Antibody Fv design against a DUF2218 domain-containing protein from Micrococcaceae

The binder covers a mostly helical surface of this DUF2218 domain-containing protein, along with neighbouring strand and loop residues. Arginines and histidines are common there, interspersed with serines and aliphatic side chains.

Target sequence: MYTASAIVPTETAKRYSKQLAAHLGRRAEIRLEPDGERIVLSSGSCLLLSRADALELRAESDTEEGLERTKHVTGSHLERFGQRYGLVVQWAQP

Starting Fv: VH: EVQLQQSGAELVKPGASVKLSCTSSGFTDPSYSVQWVKQRPEEGLEWIGRILVYFGSTKYDPKFQGKATITVDTSSNTAYLQLNSLTSEDTALYYCTRGYFGFVPAFEYWGQGTLVTVSA VL: DIQMTQSPASLSASVGETVTITCRASGNIRNFLSWFQQKQGKSPQLLVYSAKRLEDGVPSRFSGSGSGTQYSLKINSLQPEDFGTYYCQHANDDSATFGGGTKLEIK

The two are predicted to dock like this:
Amino acid sequence: MYTASAIVPTETAKRYSKQLAAHLGRRAEIRLEPDGERIVLSSGSCLLLSRADALELRAESDTEEGLERTKHVTGSHLERFGQRYGLVVQWAQP
Amino acid sequence: EVQLQQSGAELVKPGASVKLSCTSSGFTDPSYSVQWVKQRPEEGLEWIGRILVYFGSTKYDPKFQGKATITVDTSSNTAYLQLNSLTSEDTALYYCTRGYFGFVPAFEYWGQGTLVTVSA
Amino acid sequence: DIQMTQSPASLSASVGETVTITCRASGNIRNFLSWFQQKQGKSPQLLVYSAKRLEDGVPSRFSGSGSGTQYSLKINSLQPEDFGTYYCQHANDDSATFGGGTKLEIK
Repeated sequence: MYTASAIVPTETAKRYSKQLAAHLGRRAEIRLEPDGERIVLSSGSCLLLSRADALELRAESDTEEGLERTKHVTGSHLERFGQRYGLVVQWAQP
Repeated sequence: EVQLQQSGAELVKPGASVKLSCTSSGFTDPSYSVQWVKQRPEEGLEWIGRILVYFGSTKYDPKFQGKATITVDTSSNTAYLQLNSLTSEDTALYYCTRGYFGFVPAFEYWGQGTLVTVSA
Repeated sequence: DIQMTQSPASLSASVGETVTITCRASGNIRNFLSWFQQKQGKSPQLLVYSAKRLEDGVPSRFSGSGSGTQYSLKINSLQPEDFGTYYCQHANDDSATFGGGTKLEIK
């Protein structure tokens, strides 16, 4: 299991989380978890965790290539939604 | 509205090469792939291969390894299919299609097709 | 690699009838299956993805079903515009395989 996480500073984390889940949910399964929503992709999955001052993304996949695809799908869509505010998703690996 | 425009019909001799193009417009989703599909006259659909545009990563059906090369020019939103060492078996209609990667692939948008005719 | 067996190869039916086309995969494809319609002289068009989700604009008389290795496309109350060739397809990010096609002709 390969993992990566990103902490995206924002005061509207719940709004972005809902927007991302609604948009990607047209093609992907959205799974509710105690901590937030998980976007389930063919390449892997990404858990969205809303904080007061940030949106946290936790991506995972069984393969390195799947992790990179999962990071790109979720991160690039979030960056597009936050483009007016210069929102950037920076991924870190454990 | 997403539109895929393919290059015009080709008439070529055996042994030559050809490079087909597929230009997209109206597509704004950041996670896309371009696929190429072959259809011989009165026959079914055959997948040739795909490119994941963001990564520049290609995969081909084994039947087309060495025959086909897929590239992309992101500045013009144009994908290319090059076919080498043409034979009569390569006479076919060639479609480009776009879909998403990381999702369940849907091959959502199709070009009009480019007819390649290989004759002596 | 996954092989797709589509049946029947051809089918004759009248307007108003209900038809079913089937696709069997050589291994579990976990609903990564699409259905396409191709009318004569036209590009293929996506009808169904993820085994049972209708693409936007596709009439509700089309429905997909199945799981694992066995999948079906059902067309209720055939209309004149439904005649053509239908293909199933398994695909993931790395590969794709089409079924052999089903030619649906007017009786």

All structures and outcomes here are computed, with binding judged from models of the complex and never measured. Binder residues carry H: for the heavy chain or L: for the light chain, while target residues have no prefix, so H72 is a target histidine. Numbering is sequential along each chain. Each design is built on, and compared with, the best so far, called the incumbent.

The first design combines H:S31->F, H:F55->Y, H:Y100->E and L:F32->Y. In the starting Fv, H:S31 grazes H72, V73, S76 and H77, H:F55 rests against E68, R69 and H72, H:Y100 meets R27, and L:F32 meets S42. The design scores far below the incumbent. Its placement on the target is uncertain, so contacts cannot show which replacement is responsible.

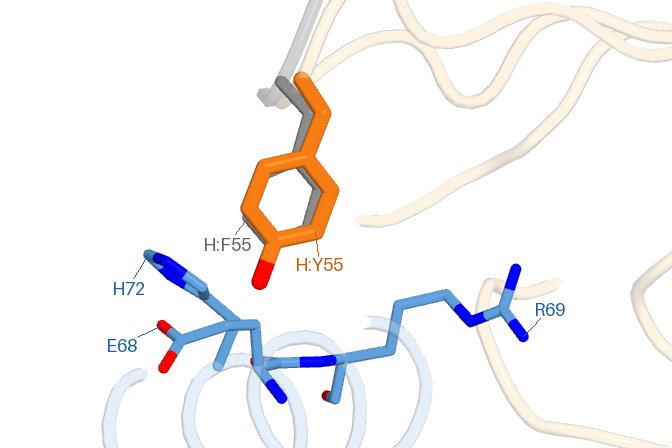
H:F55->Y beside E68, R69 and H72, with the old side chain gray, the new one orange and target residues blue. In every panel, a dashed line is a polar contact in that particular model; the text goes by what most predictions agree on, which may be fewer bonds.

The next design pairs H:G56->R, at a position with no steady target contact, with H:Y100->E, which removes the ring lying against R27. It ranks about level, and the incumbent stays. H:R56 finds no lasting partner, while H:E100 hydrogen-bonds to H77, so one contact may simply be traded for another of similar worth.

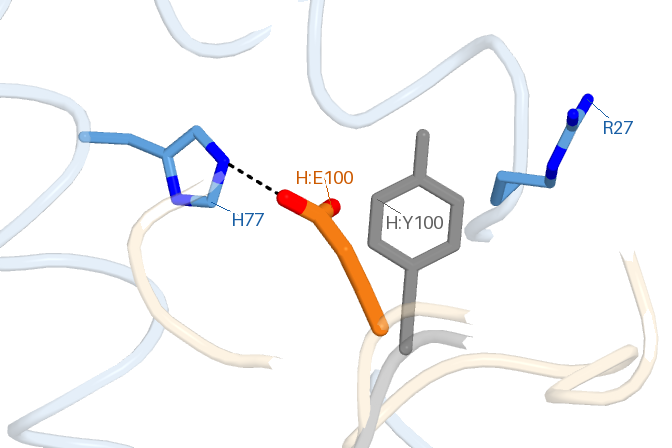
H:Y100->E with R27 and H77.

H:S31->Q lengthens the serine that skims the helix around H72, and L:D94->Q neutralises an aspartate salt-bridged to R69. Predicted binding is much weaker, and no reliable complex emerges. Crowding at the helix and loss of the charge pair are both plausible causes.

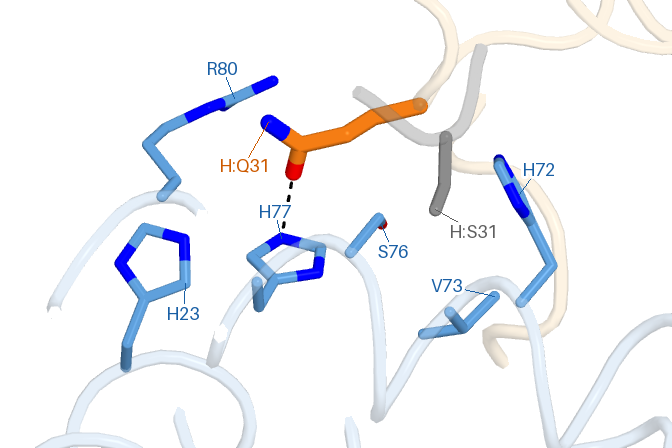
H:S31->Q among H23, H72, V73, S76, H77 and R80.

H:F101->R replaces a ring touching R69, H72 and V73, while L:E55->R replaces a salt-bridge partner of R27. This design ranks far lower. Its pose is unresolved, but both new positive charges occupy positions that faced target arginines, so repulsion is a reasonable inference.

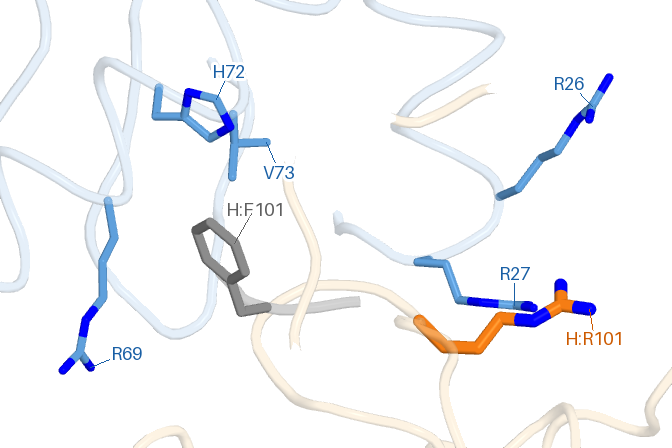
H:F101->R laid onto the incumbent's pose, with R26, R27, R69, H72 and V73.

Another design makes H:P30->V, H:S31->N, H:F55->Y and H:G102->N. The proline contacts S76, H77 and R80 and has a backbone hydrogen bond with H72, the serine and phenylalanine lie along the same helix, and the glycine bonds backbone to backbone with S42. The result falls far below the incumbent, without a dependable pose. A side chain at H:102 may obstruct the close approach to S42, though the other replacements could matter as much.

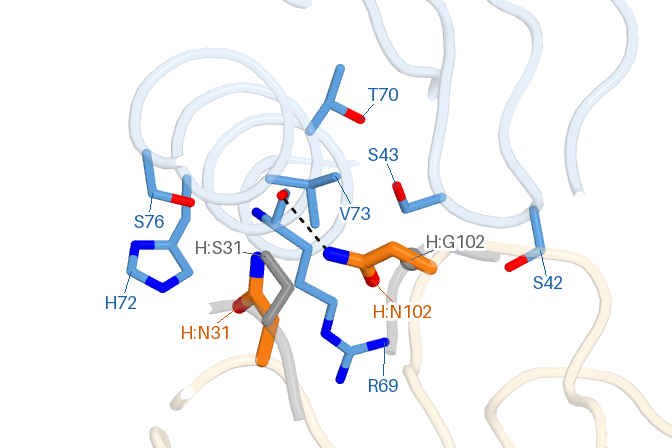
H:G102->N and H:S31->N with S42, S43, R69, H72, V73 and S76.

H:P30->W and H:G102->Y put large rings at the proline beside H77 and the glycine bonded to S42, while H:Y54->T and H:F55->T remove rings that both contact H72. Predicted binding is far weaker. The model cannot place the Fv with confidence, perhaps because bulk is added where the fit is close and removed where it covers the helix.

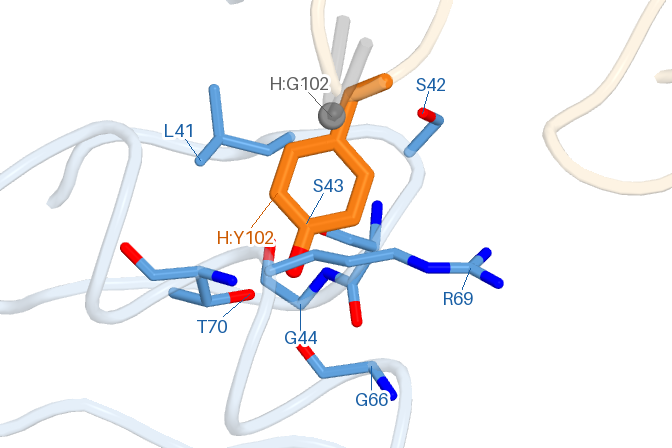
H:G102->Y laid onto the incumbent's pose, near L41, S42, S43, R69 and T70.

Next come H:F101->V, L:Y49->F, L:A91->G and L:S95->Y. H:F101 lies against R69, H72 and V73, and the framework residue L:Y49 leans on R27 while hydrogen-bonding to it and to the R26 backbone. The other two have no steady target contact. The design scores above the incumbent and takes its place. H:V101 keeps R69 and V73, L:F49 stays against R27 without the hydrogen bonds, and the unchanged H:F103 loses V73. A smaller hydrophobic side chain seems sufficient at H:101, but these contacts do not explain the gain.

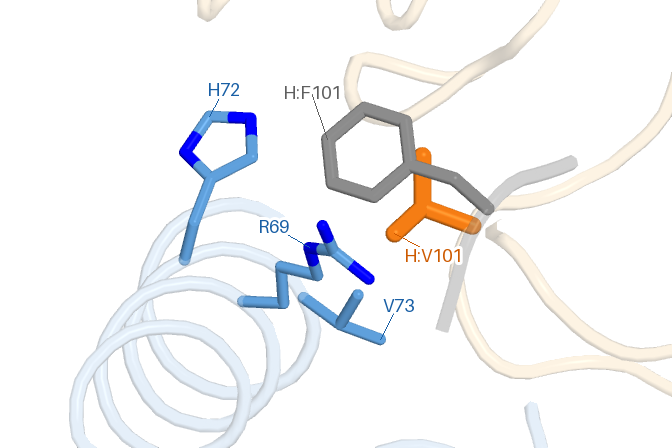
H:F101->V with R69, H72 and V73.

On that background, H:Y100->F alters a ring now resting on R26, H:F103->L shrinks one touching L24, R27 and L41, and L:F32->L shrinks one that just brushes S42. Predicted binding is stronger, and all three replacements are carried forward. H:L103 sits against R27 and A28, while H:F100 and L:L32 make no steady contact. Leucine may fit this spot more comfortably, although its share of the gain is not isolated.

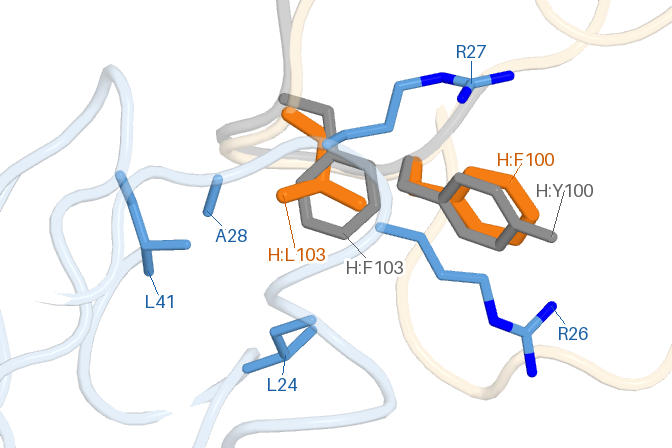
H:F103->L and H:Y100->F with L24, R26, R27, A28 and L41.

H:V101->I enlarges the valine on R69 and V73, together with L:N92->S, L:D93->E and L:D94->N in CDR-L3. There, L:N92 grazes S42, L:D93 grazes S42, S43 and R69, and L:D94 forms a salt bridge with R69. The design ranks lower. H:I101 keeps the valine's partners, H:S31 gains contact with H72, and L:S92 loses touch with the target. L:E93 takes over the salt bridge as L:N94 recedes, which suggests that moving the charge pair along the loop may be an imperfect substitute.

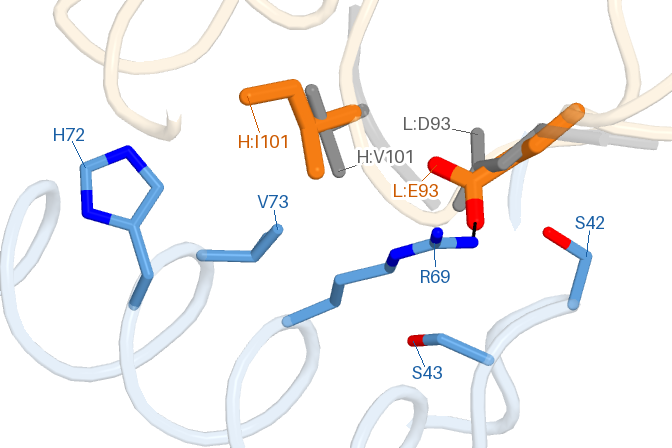
H:V101->I and L:D93->E with S42, S43, R69, H72 and V73.

The following design carries H:T28->I, H:R50->Y, H:F55->D and L:R53->G. H:T28 has a backbone hydrogen bond with R80, H:R50 sits near the like-charged R69, H:F55 covers E68, R69 and H72, and L:R53 bonds to the G25 backbone. It scores far below the incumbent, and its pose is uncertain. Any relief of repulsion at R69 may be outweighed by exchanging a ring for an acid beside E68 and removing the arginine that reaches G25.

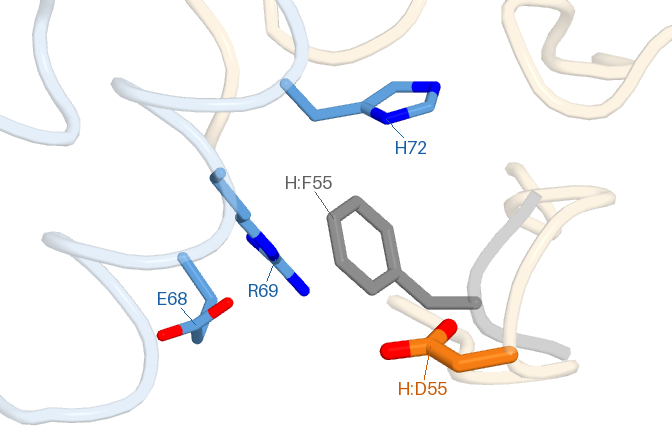
H:F55->D with E68, R69 and H72.

H:P30->E, H:L52->V, H:F55->L and L:D94->N change the proline against S76, H77 and R80 and three residues surrounding R69. Predicted binding is much weaker. H:V52 still meets R69, but H:L55 only skims E65 and R69, and H:E30 and L:N94 disengage. Elsewhere, H:T28 and H:D29 lose their hydrogen bonds and H:S31 leaves V73, while new polar links form to R80, E65 and S42. The Fv appears to shift into a poorer fit along the helix.

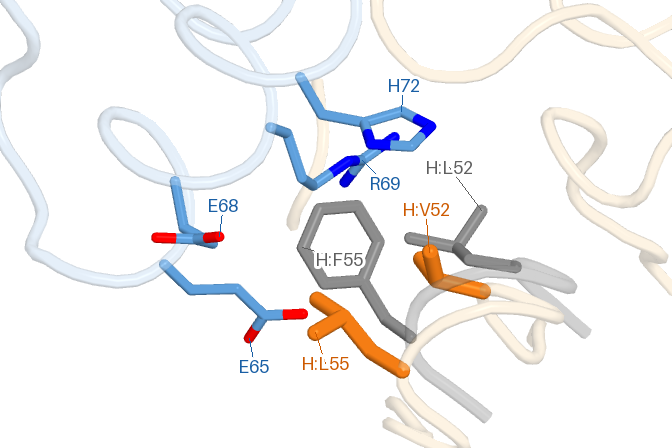
H:F55->L and H:L52->V with E65, E68, R69 and H72.

H:R50->V removes the positive charge near R69, H:L103->M changes the leucine on R27 and A28, and L:D94->K reverses the charge of an R69 salt-bridge partner. The design ranks far lower. H:V50 has no steady contact, H:M103 reaches L24 and L41, and H:S31 gains a hydrogen bond to S76. L:K94 lies against R69, turning attraction into repulsion, which probably contributes to the loss.

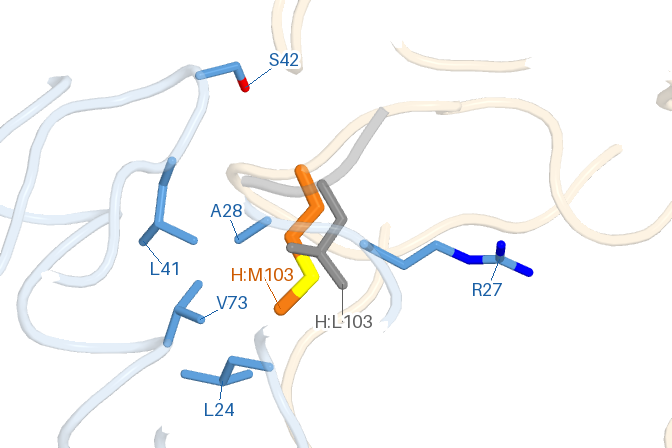
H:L103->M with L24, R27, A28, L41, S42 and V73.

H:V104->N, L:R53->S and L:D94->L replace, respectively, a valine in glancing contact with R27 and S42, the arginine bonded to G25, and the aspartate paired with R69. This combination scores far below the incumbent and yields no trustworthy pose. Losing polar anchors on two separate helices is a likely explanation.

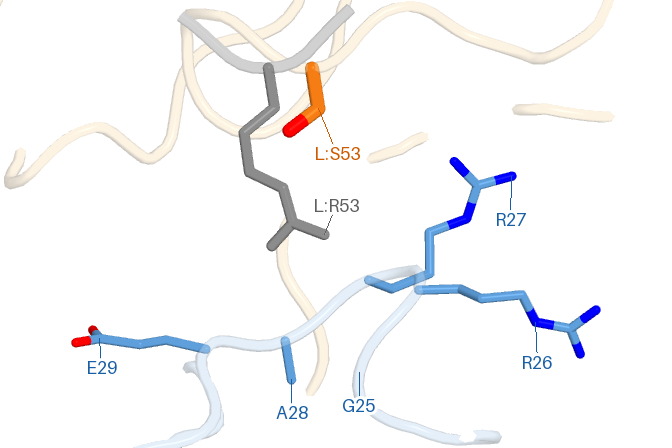
L:R53->S with G25, R26, R27, A28 and E29.

H:F100->E and L:L32->Y change two residues that have no steady target contact in the incumbent. Predicted binding is stronger, and this design becomes the incumbent. H:E100 forms a salt bridge with R26 and a hydrogen bond to H77, and L:Y32 rests on S42. H:E108 and L:D93 settle against R27 and R69 respectively, while H:D29 loses its hydrogen bond to H77. An acid suits this basic patch, yet the same glutamate appeared in a level design without the R26 bridge, and both new residues appeared in the first design, which ranked far lower. Their benefit probably depends on the surrounding residues.

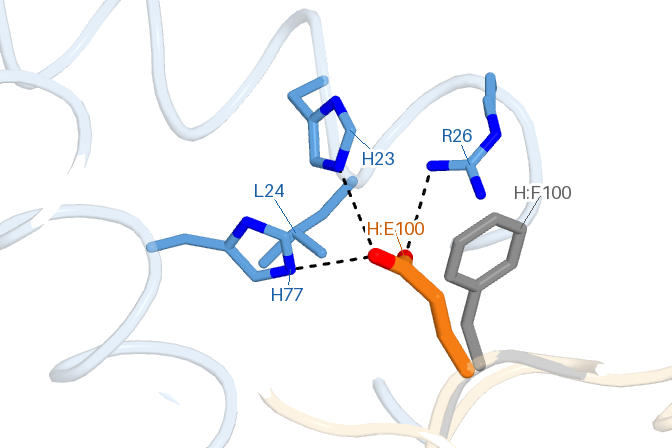
H:F100->E with H23, L24, R26 and H77.

In CDR-H1, H:D29->S, H:P30->I and H:S31->N are made together. The aspartate touches H77, the proline touches S76 and H77, and the serine now hydrogen-bonds to H72 and contacts V73. The design ranks lower. H:N31 lies against H72 and V73 without the hydrogen bond, H:I30 only grazes H72, and H:S29 disengages. H:V101 also leaves V73 and L:D93 loses its close fit against R69, suggesting that this loop helps seat the rest of the interface.

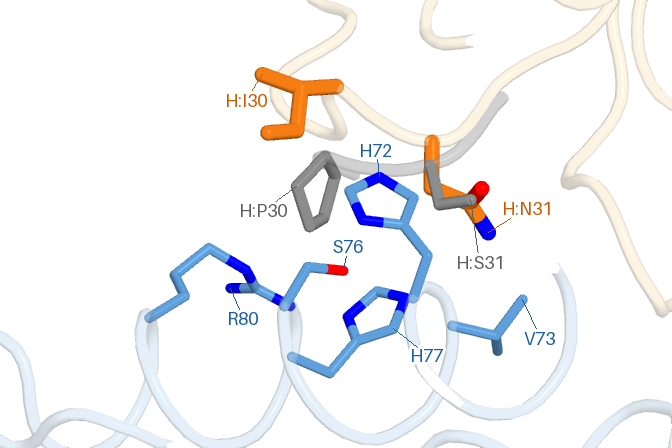
H:S31->N and H:P30->I with H72, V73, S76, H77 and R80.

H:P30->H, H:L103->D, H:P105->D and H:E108->W alter the proline on S76 and H77 and three neighbours of R27. H:L103 rests on that arginine, H:P105 brushes it, and H:E108 forms salt bridges with both it and R26. Predicted binding is far weaker. H:D105 pairs with R27, H:W108 lies against it, H:D103 bonds to S42 and H:D29 pairs with R80. However, H:H30 merely skims H72, and the H:E108 bridges vanish, as do the links from H:E100 to H77, from H:V101 to R69 and between the H:G102 and S42 backbones. The new charge pairs apparently cannot make up for a disturbed CDR-H3.

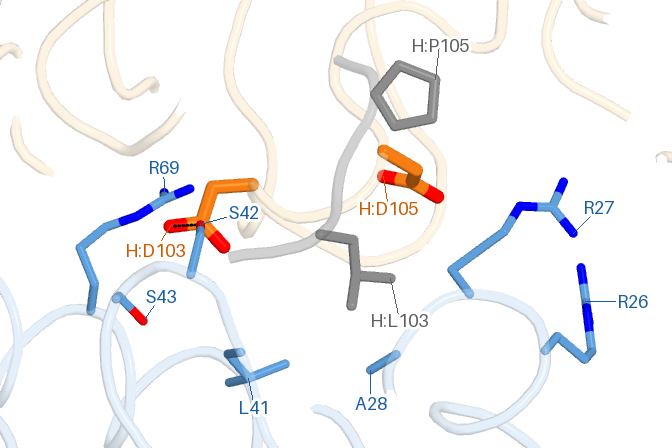
H:L103->D and H:P105->D with R26, R27, A28, L41, S42, S43 and R69.

The best design overall is the incumbent produced by H:F100->E and L:L32->Y. Relative to the starting Fv it carries H:Y100->E, H:F101->V, H:F103->L, L:F32->Y, L:Y49->F, L:A91->G and L:S95->Y. It scores far above the start, and its interface is predicted with confidence.

Final Fv: VH: EVQLQQSGAELVKPGASVKLSCTSSGFTDPSYSVQWVKQRPEEGLEWIGRILVYFGSTKYDPKFQGKATITVDTSSNTAYLQLNSLTSEDTALYYCTRGEVGLVPAFEYWGQGTLVTVSA VL: DIQMTQSPASLSASVGETVTITCRASGNIRNYLSWFQQKQGKSPQLLVFSAKRLEDGVPSRFSGSGSGTQYSLKINSLQPEDFGTYYCQHGNDDYATFGGGTKLEIK

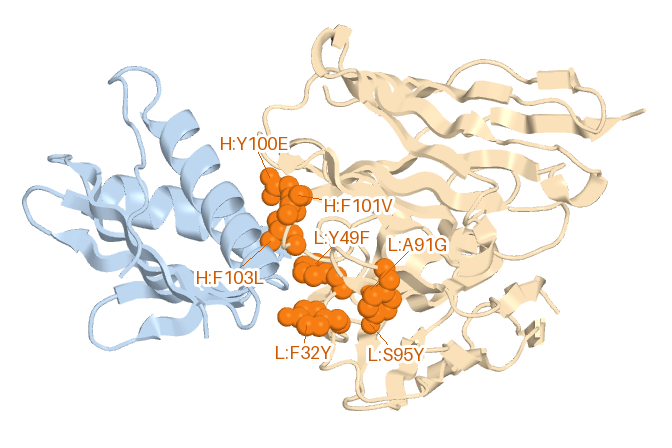
The whole final complex, with the target pale blue, the binder pale orange and side chains that differ from the start as orange spheres.

The predictions favor a binder that meets this target's arginines with well-placed acids: H:E100 and H:E108 at R26, H:E108 and L:E55 at R27, and L:D93 and L:D94 at R69. Along the helix from E68 to R80, they favor compact residues at H:P30 and H:S31, rings at H:Y54 and H:F55, and aliphatic side chains at H:L52 and H:V101. Hydrophobic H:L103 and L:F49 flank R27, L:R53 donates hydrogen bonds to the nearby backbone, and S42 is met by the backbone of H:G102 and the ring of L:Y32.

Because replacements always come in groups, preferences at single positions remain inferences. Still, every design that changes H:P30, H:S31, H:F55, H:G102, L:R53 or L:D94 ranks lower, as do both that remove H:R50 despite its nearness to R69. The predictions favor keeping these residues, and avoiding new positive charges opposite R27 or R69, added bulk at H:31 or H:102, and the exchange of established salt bridges for new ones.